A tyrosine on one of the target's strands sat at the heart of this site, touched by three consecutive residues of the binder's CDR3. The target was a putative two-component response regulator from Leptospira, possibly just one domain of it, and the binder was a nanobody (VHH). All structures and effects on binding described here came from computation, not experiment.

Target sequence: MNPRICIIDDDKIYQFTTKKIIANAGITVEVLIFSDAENALSFFQEESDNVSQLPDIVFLDINMPFMDGWQFLEAVEPLLSKFPKPIRIYLVSSSVDDADTERAAKIPYVSGYIFKPFTKEKLLDSLAHLQS

Starting nanobody: EVQLLESGGGEVQPGGSLRLSCAASGFTVSDYFMSWYRQAPGKQREWVSEIQRSGATFYAESVKGRFTISRDNAKNTLYLQMSSLRAEDTAVYYCAKGPFYIESVNSMHWGQGTLVTVKP

Structure prediction before any mutation:
């Protein structure tokens, strides 16, 4: 089963750049992209018991219009225990503000906080557990 | 200073059990994802298991159902309970601390390893 990566980020250029990084990393993965958090949340709600459709890793942007990454994390939290497999969630952000980084650390189901830019090396580090 | 000290390795018969320990200092184990890796002679280091900050656990397919990762937050210690051991499990086992804030590459911290030998 190929790893499934989910990208939730409203920045179309960053989505494209991230897809190129994945394509050039020499790894075989399936990529799922949402330009807004509300559509992503609906997907997780609809597929909540579907192991083959759910991602293994989520790269979640914080700053998005309408529903931001924090709001997405709050909304997805009650679904996490219902998923048929563990899902790693990384926040991806340009913010170095202590308030943001400390807030992320207090959310136990956030696996890590990746500072932009999102690089091939950061991608490969986050996927190391899936490359067996 | 981050330090990881593995112990509990040794020789065991096929079908036997061992419990590996990783005593951590310089950080709190529950604040980071923690992993076990292993490296057999002449092979690449491979991921074995991980426990996330939430307590969620992940396992490589080759060890699923036989190995259990856990932690004792009061002792700041990570464990790998290994059962139904096979010759293919012979390796040096490494404890690893993952990063939470990811600014650059090579963010993992590694222990020195403990040898597990499963006799043929």
């Amino acid at each position: 089963m190929n790893p499934r990566i989910c990208i939730i980020d409203d920045d179309k250029i960053y989505q494209f750049t991230t897809k190129k990084i994945i394509a050039n990393a020499g790894i075989t993965v399936e990529v799922l992209i949402f330009s807004d958090a509300e559509n992503a949340l609906s997907f997780f709600q609809e597929e909540s018991d579907n192991v083959s459709q759910l991602p293994d890793i989520v790269f979640l942007d914080i700053n998005m219009p309408f529903m931001d990454g924090w709001q997405f994390l709050e909304a997805v939290e009650p679904l996490l225990s219902k998923f048929p497999k563990p899902i790693r969630i990384y926040l991806v952000s340009s913010s170095v503000d202590d308030a943001d980084t400390e807030r992320a650390a207090k959310i136990p189901y956030v696996s890590g906080y990746i500072f932009k830019p999102f690089t091939k090396e950061k991608l490969l580090d986050s996927l190391a557990h899936l490359q067996s | 200073e981050v330090q990881l000290l593995e112990s509990g390795g040794g020789e065991v018969q096929p079908g036997g059990s061992l419990r590996l320990s990783c005593a951590a200092s310089g950080f709190t184990v529950s604040d980071y994802f923690m992993s076990w890796y292993r490296q057999a002679p002449g092979k690449q280091r491979e991921w074995v298991s991980e426990i996330q900050r939430s307590g969620a656990t992940f396992y490589a397919e080759s060890v699923k159902g036989r190995f259990t990762i856990s932690r004792d937050n009061a002792k700041n210690t990570l464990y790998l309970q290994m059962s139904s051991l096979r010759a293919e499990d012979t390796a040096v086992y490494y404890c690893a601390k993952g990063p939470f804030y990811i600014e650059s590459v090579n963010s993992m911290h590694w222990g020195q390893g403990t040898l597990v030998t499963v006799k043929p």

Residues are numbered sequentially along each chain, not by an antibody scheme. In the starting model, the binder's F100, Y101 and I102 lay along the strand carrying that tyrosine, Y113. CDR2 met the target loop around P108, and the binder's E50 formed a salt bridge with target R88. Each mutant was made from, and compared with, the best design so far, called the incumbent.

## Mutant 1: P99G and F100M

The binder's P99 only grazed target S111. Its neighbor F100 nestled against target A104, A105 and V110 through Y113, and made a backbone hydrogen bond with Y113. Together, P99G and F100M were predicted to destabilize the complex greatly. No reliable pose emerged. Glycine may have loosened CDR3, or methionine may have replaced the ring poorly, but the two effects could not be separated.

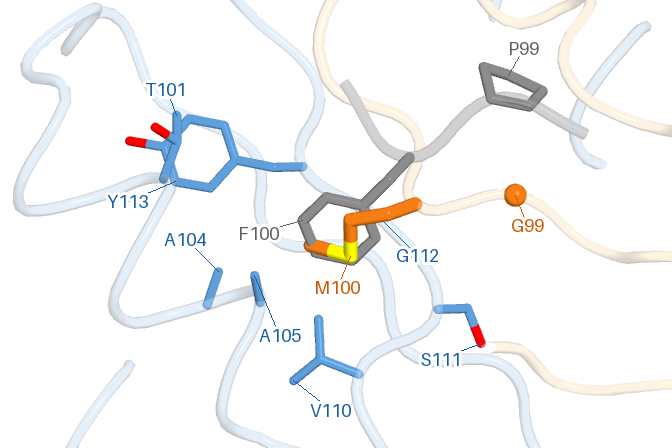
F100M with P99G near target A104, A105 and Y113, with old side chains in gray, new ones in orange and target residues in blue. Throughout, dashed lines are the polar contacts of just the one model drawn; the text follows the consensus of the predictions, so the two can differ.

## Mutant 2: R53W

R53W replaced a CDR2 arginine that rested on target A105 and hydrogen-bonded to the backbone of A105, I107 and V110. The change was expected to hurt badly, and the nanobody could no longer be placed with confidence. Arginine can donate hydrogen bonds to several carbonyls where a helix ends, a job that tryptophan, with one donor on a rigid ring, probably could not do.

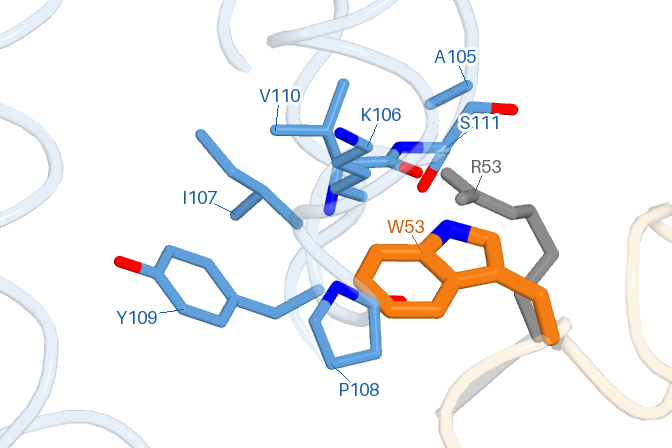
R53W laid onto the earlier design's pose, beside target A105, I107, P108 and V110.

## Mutant 3: F100P

F100P removed the binder ring that lay between the target's helix, at A104 and A105, and its strand, at G112 and Y113. This was computed to be highly unfavorable. The model offered no trustworthy contacts, but proline lacks both the aromatic ring and a backbone NH, and it restricts the chain's shape. It likely disturbed packing and strand pairing at once.

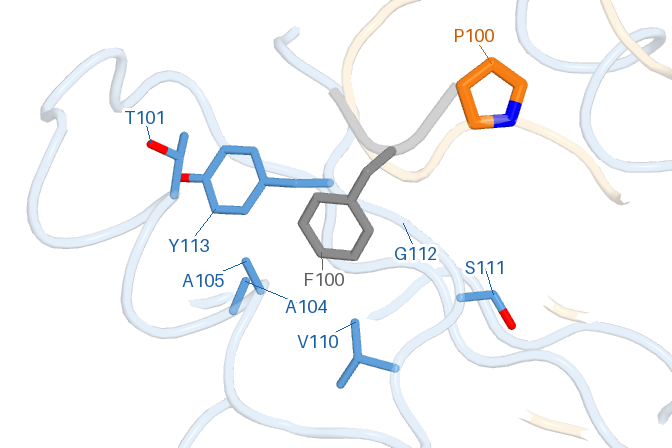
F100P among target A104, A105, G112 and Y113.

## Mutant 4: F58D and F100L

F58D put a charge where a CDR2 ring had leaned on target P86, while F100L changed the CDR3 ring beside target A104 and Y113. The pair was predicted to be severely destabilizing, and no dependable pose was found. Aspartate is a poor partner for proline's nonpolar ring, and leucine lacks phenylalanine's flat face. Either or both could have been responsible.

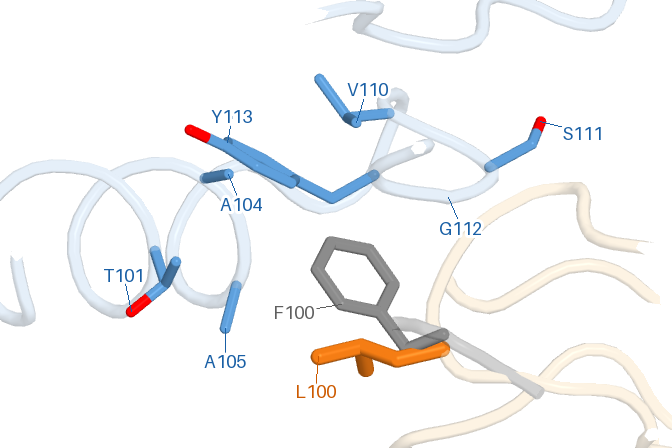
F100L laid onto the earlier design's pose, with target A104, A105, V110 and Y113.

## Mutant 5: F33I and I102Y

F33I altered a CDR1 residue that brushed target R88, Y90 and S111. I102Y enlarged a CDR3 residue that touched target Y90, I114 and K122 and paired with the backbone of Y113 and F115. The combination was computed to be roughly neutral, so the starting design remained the incumbent.

The new I33 settled against target S111. Y102 kept the backbone bonds and contacted target Y90, Y113, I114, D125 and S126. Its wider reach brought no predicted gain, although one change could have masked the other.

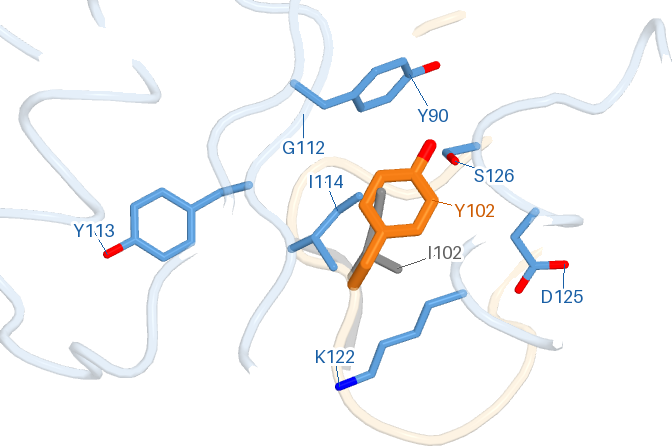
I102Y with target Y90, Y113, I114, D125 and S126.

## Mutant 6: Q52D

The binder's Q52, in CDR2, hydrogen-bonded to target S111. Changing it by Q52D was expected to hurt a great deal, and left the binding mode unresolved. Aspartate is shorter than glutamine and its charged side chain cannot donate a hydrogen bond, so it may have lost S111. It may also have placed a second acid uncomfortably near the binder's E50.

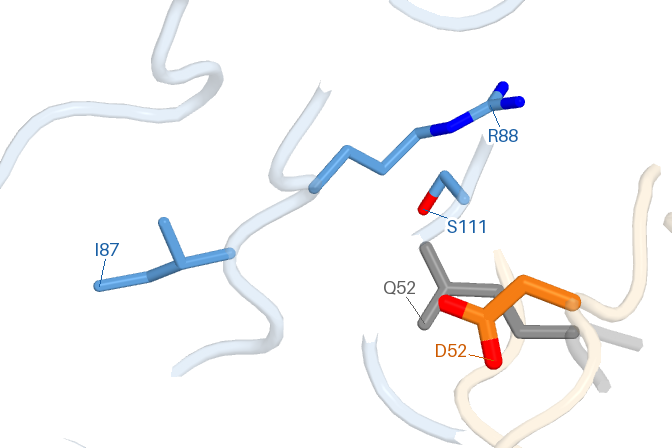
Q52D near target I87, R88 and S111.

## Mutant 7: F58V and F100V

F58V and F100V shrank two binder rings, one lying on target P86 and the other between target A105 and Y113. The result was computed to be strongly unfavorable, with no credible placement of the nanobody. Valine preserved the nonpolar character at both positions, which suggested that size or shape mattered at one of them at least.

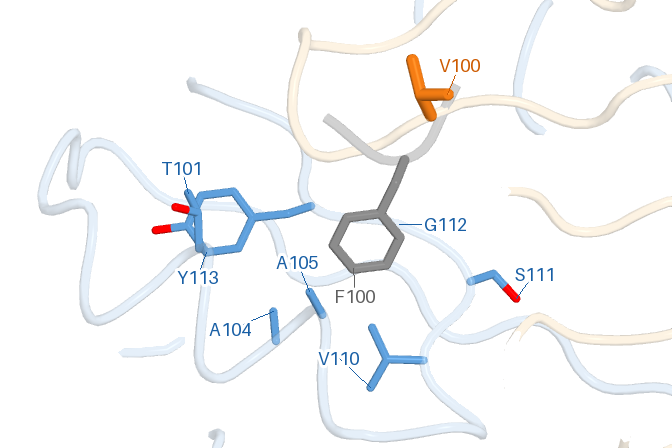
F100V facing target A104, A105, V110 and Y113.

## Mutant 8: R53Y and Y101F

R53Y replaced the binder arginine that held the backbone of target A105, I107 and V110. Y101F took the hydroxyl from a CDR3 tyrosine that hydrogen-bonded to the backbone of target T101 and lay against T101, Y113 and F115. These changes were predicted to destabilize the complex sharply, and the pose became uncertain. Given mutant 2, losing the arginine was a plausible cause, but Y101F was never tested alone.

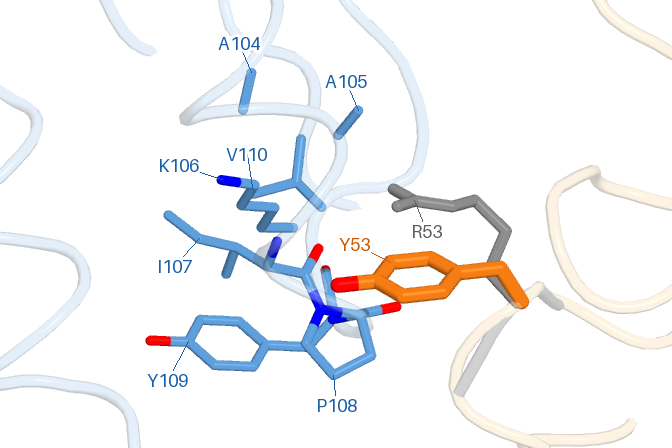
R53Y laid onto the earlier design's pose, next to target A105, I107 and V110.

## Mutant 9: V105Y

V105Y enlarged a CDR3 valine that touched E121 on a target helix. It was expected to make little difference and was not kept. The tyrosine retained E121 and also reached target D125. Any benefit from the added contact may have been offset by the cost of shielding acidic groups from water.

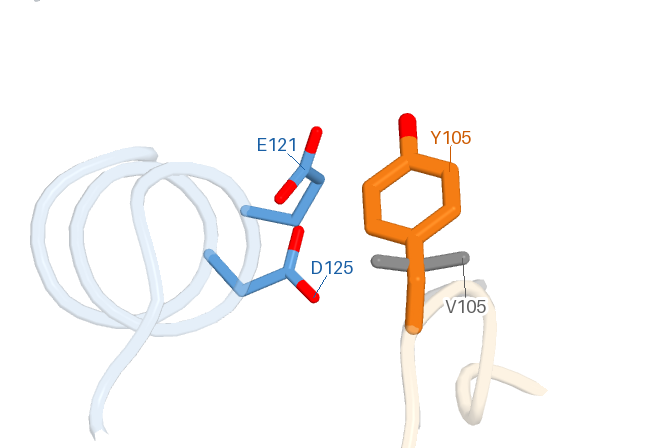
V105Y beside target E121 and D125.

## Mutant 10: I102Y

Here I102Y was made alone, replacing the binder isoleucine that sat against target Y90, I114 and K122. It was computed to be unfavorable. The tyrosine preserved the backbone bonds to target Y113 and F115 and still touched Y90 and I114, but lost K122 and lacked the extra contacts seen in mutant 5. Isoleucine seemed the better fit in this setting, and F33I may have compensated in the earlier pair.

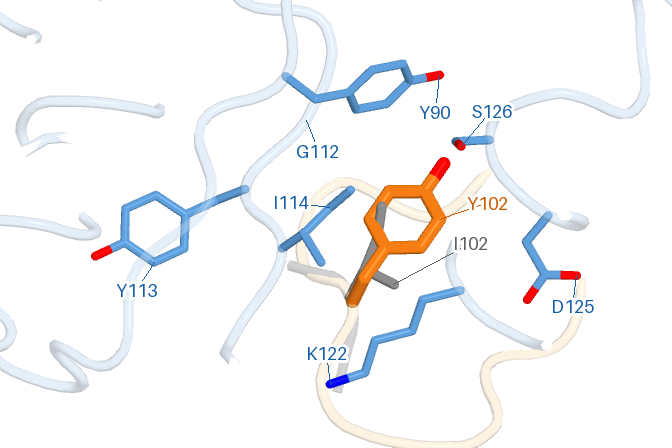
I102Y among target Y90, I114 and K122.

## Mutant 11: E103S

E103S shortened a CDR3 glutamate that lay against target F115. Predicted stability was essentially unchanged, and the incumbent stood. Serine made only glancing contact with target F115 and K122, so neither the glutamate's packing nor its charge appeared to contribute much on balance.

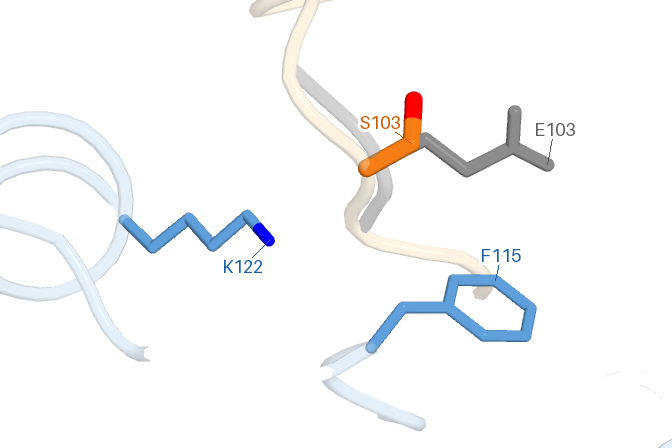
E103S near target F115 and K122.

## Mutant 12: V105R

V105R put a long, positive side chain in place of the binder valine next to target E121. The change was predicted to stabilize the complex, and this mutant became the incumbent.

R105 still touched E121 and added a salt bridge to target D125, while the binder's N106 gained a backbone hydrogen bond to D125. Tyrosine had also reached D125, without benefit, so matching the charge of this acidic patch probably mattered more than simply covering it.

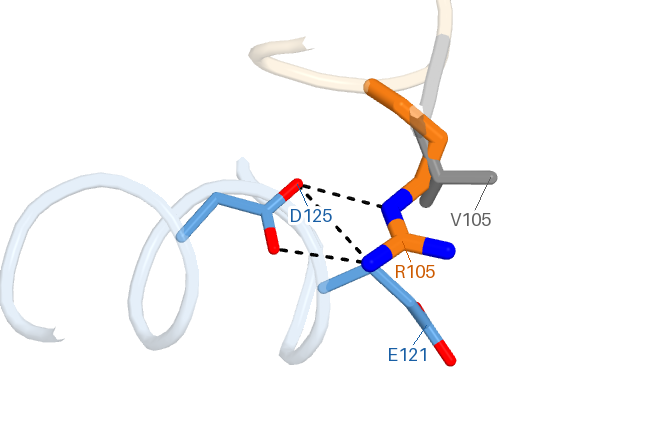
V105R with target E121 and D125.

## Mutant 13: R53K and I102N

R53K and I102N were made with R105 in place. In the incumbent, R53 hydrogen-bonded to the backbone of target A104, A105, I107 and V110 and rested on A105 and P108, while I102 touched target Y90, I114 and K122. The pair was expected to hurt severely, and yielded no convincing pose.

Lysine kept the charge but not arginine's broad, planar array of donors, and asparagine brought a polar group to a largely nonpolar spot. Both were plausible causes, and neither was isolated.

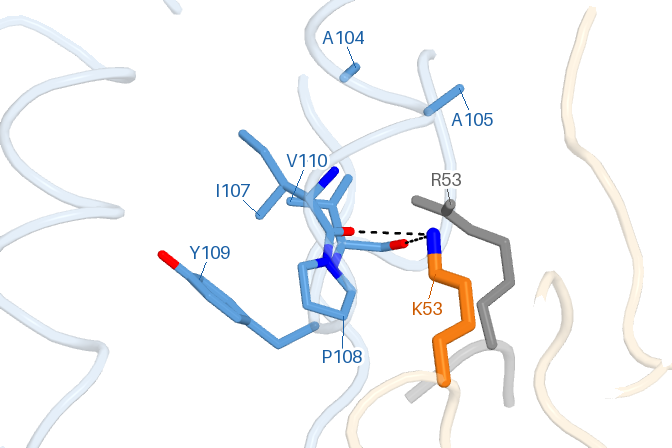
R53K beside target A104, A105, I107 and V110.

## Mutant 14: F58L and S104E

F58L changed the CDR2 ring on target P86, and S104E changed a CDR3 serine that skimmed target T119 and K122. Together they were computed to be favorable, and both joined R105 in the new incumbent.

L58 stayed on P86, E104 remained at the fringe of T119 and K122, and the binder's F33 now packed against target R88. These contacts did not clearly explain the gain. A better fit for leucine, or attraction between E104 and target K122, was possible, but neither change could be credited alone.

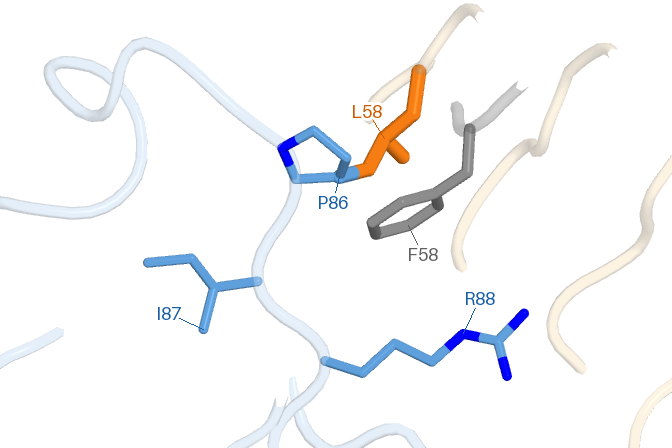
F58L near target P86, I87 and R88.

## Mutant 15: R105V

R105V restored the original valine in place of the binder arginine that touched target E121 and paired with D125. The reversal was predicted to destabilize the complex, so arginine stayed. Valine contacted target E121 and K122 but could not form the salt bridge, supporting the inference that the charge pair was useful in this background too.

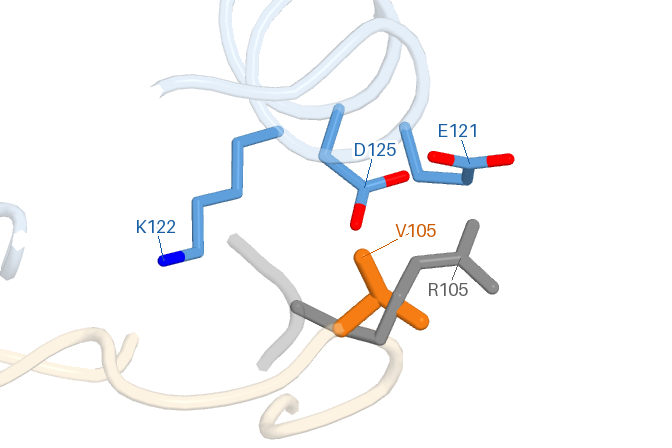
R105V with target E121, K122 and D125.

## The final design and what the target favored

The best design was mutant 14, carrying F58L, S104E and V105R. It was predicted to bind better than the start, and its interface was modelled with moderate confidence.

Final nanobody: EVQLLESGGGEVQPGGSLRLSCAASGFTVSDYFMSWYRQAPGKQREWVSEIQRSGATLYAESVKGRFTISRDNAKNTLYLQMSSLRAEDTAVYYCAKGPFYIEERNSMHWGQGTLVTVKP

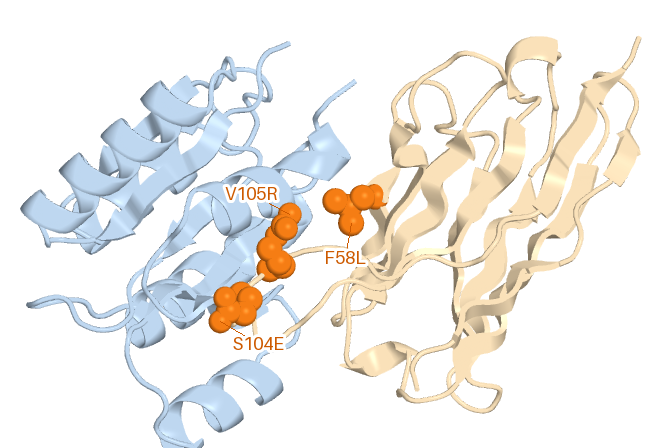
The whole final complex, with the target in pale blue, the binder in pale orange and the side chains from F58L, S104E and V105R as orange spheres.

The predictions favored a CDR3 whose backbone paired with target Y113 and F115, with phenylalanine at binder position 100 between helix and strand, Y101 alongside, and a branched, nonpolar isoleucine at 102. In CDR2, they favored arginine at 53 to bond with the target's backbone, and glutamine over aspartate at 52, although the Q52 bond to target S111 was absent from the final model. The clearest gain came from arginine at binder position 105, opposite target E121 and D125.

Binder position 103 tolerated serine, and L58 and E104 were favored as a pair. The binder's E50 and W47 kept their contacts with target R88 and H129, respectively, but were never varied. The predictions argued against tryptophan at 53, proline at 100, aspartate at 52 and tyrosine alone at 102. Every mutant that replaced R53 or F100 was computed to be far less favorable, though most carried a second change, so keeping both was the best-supported choice.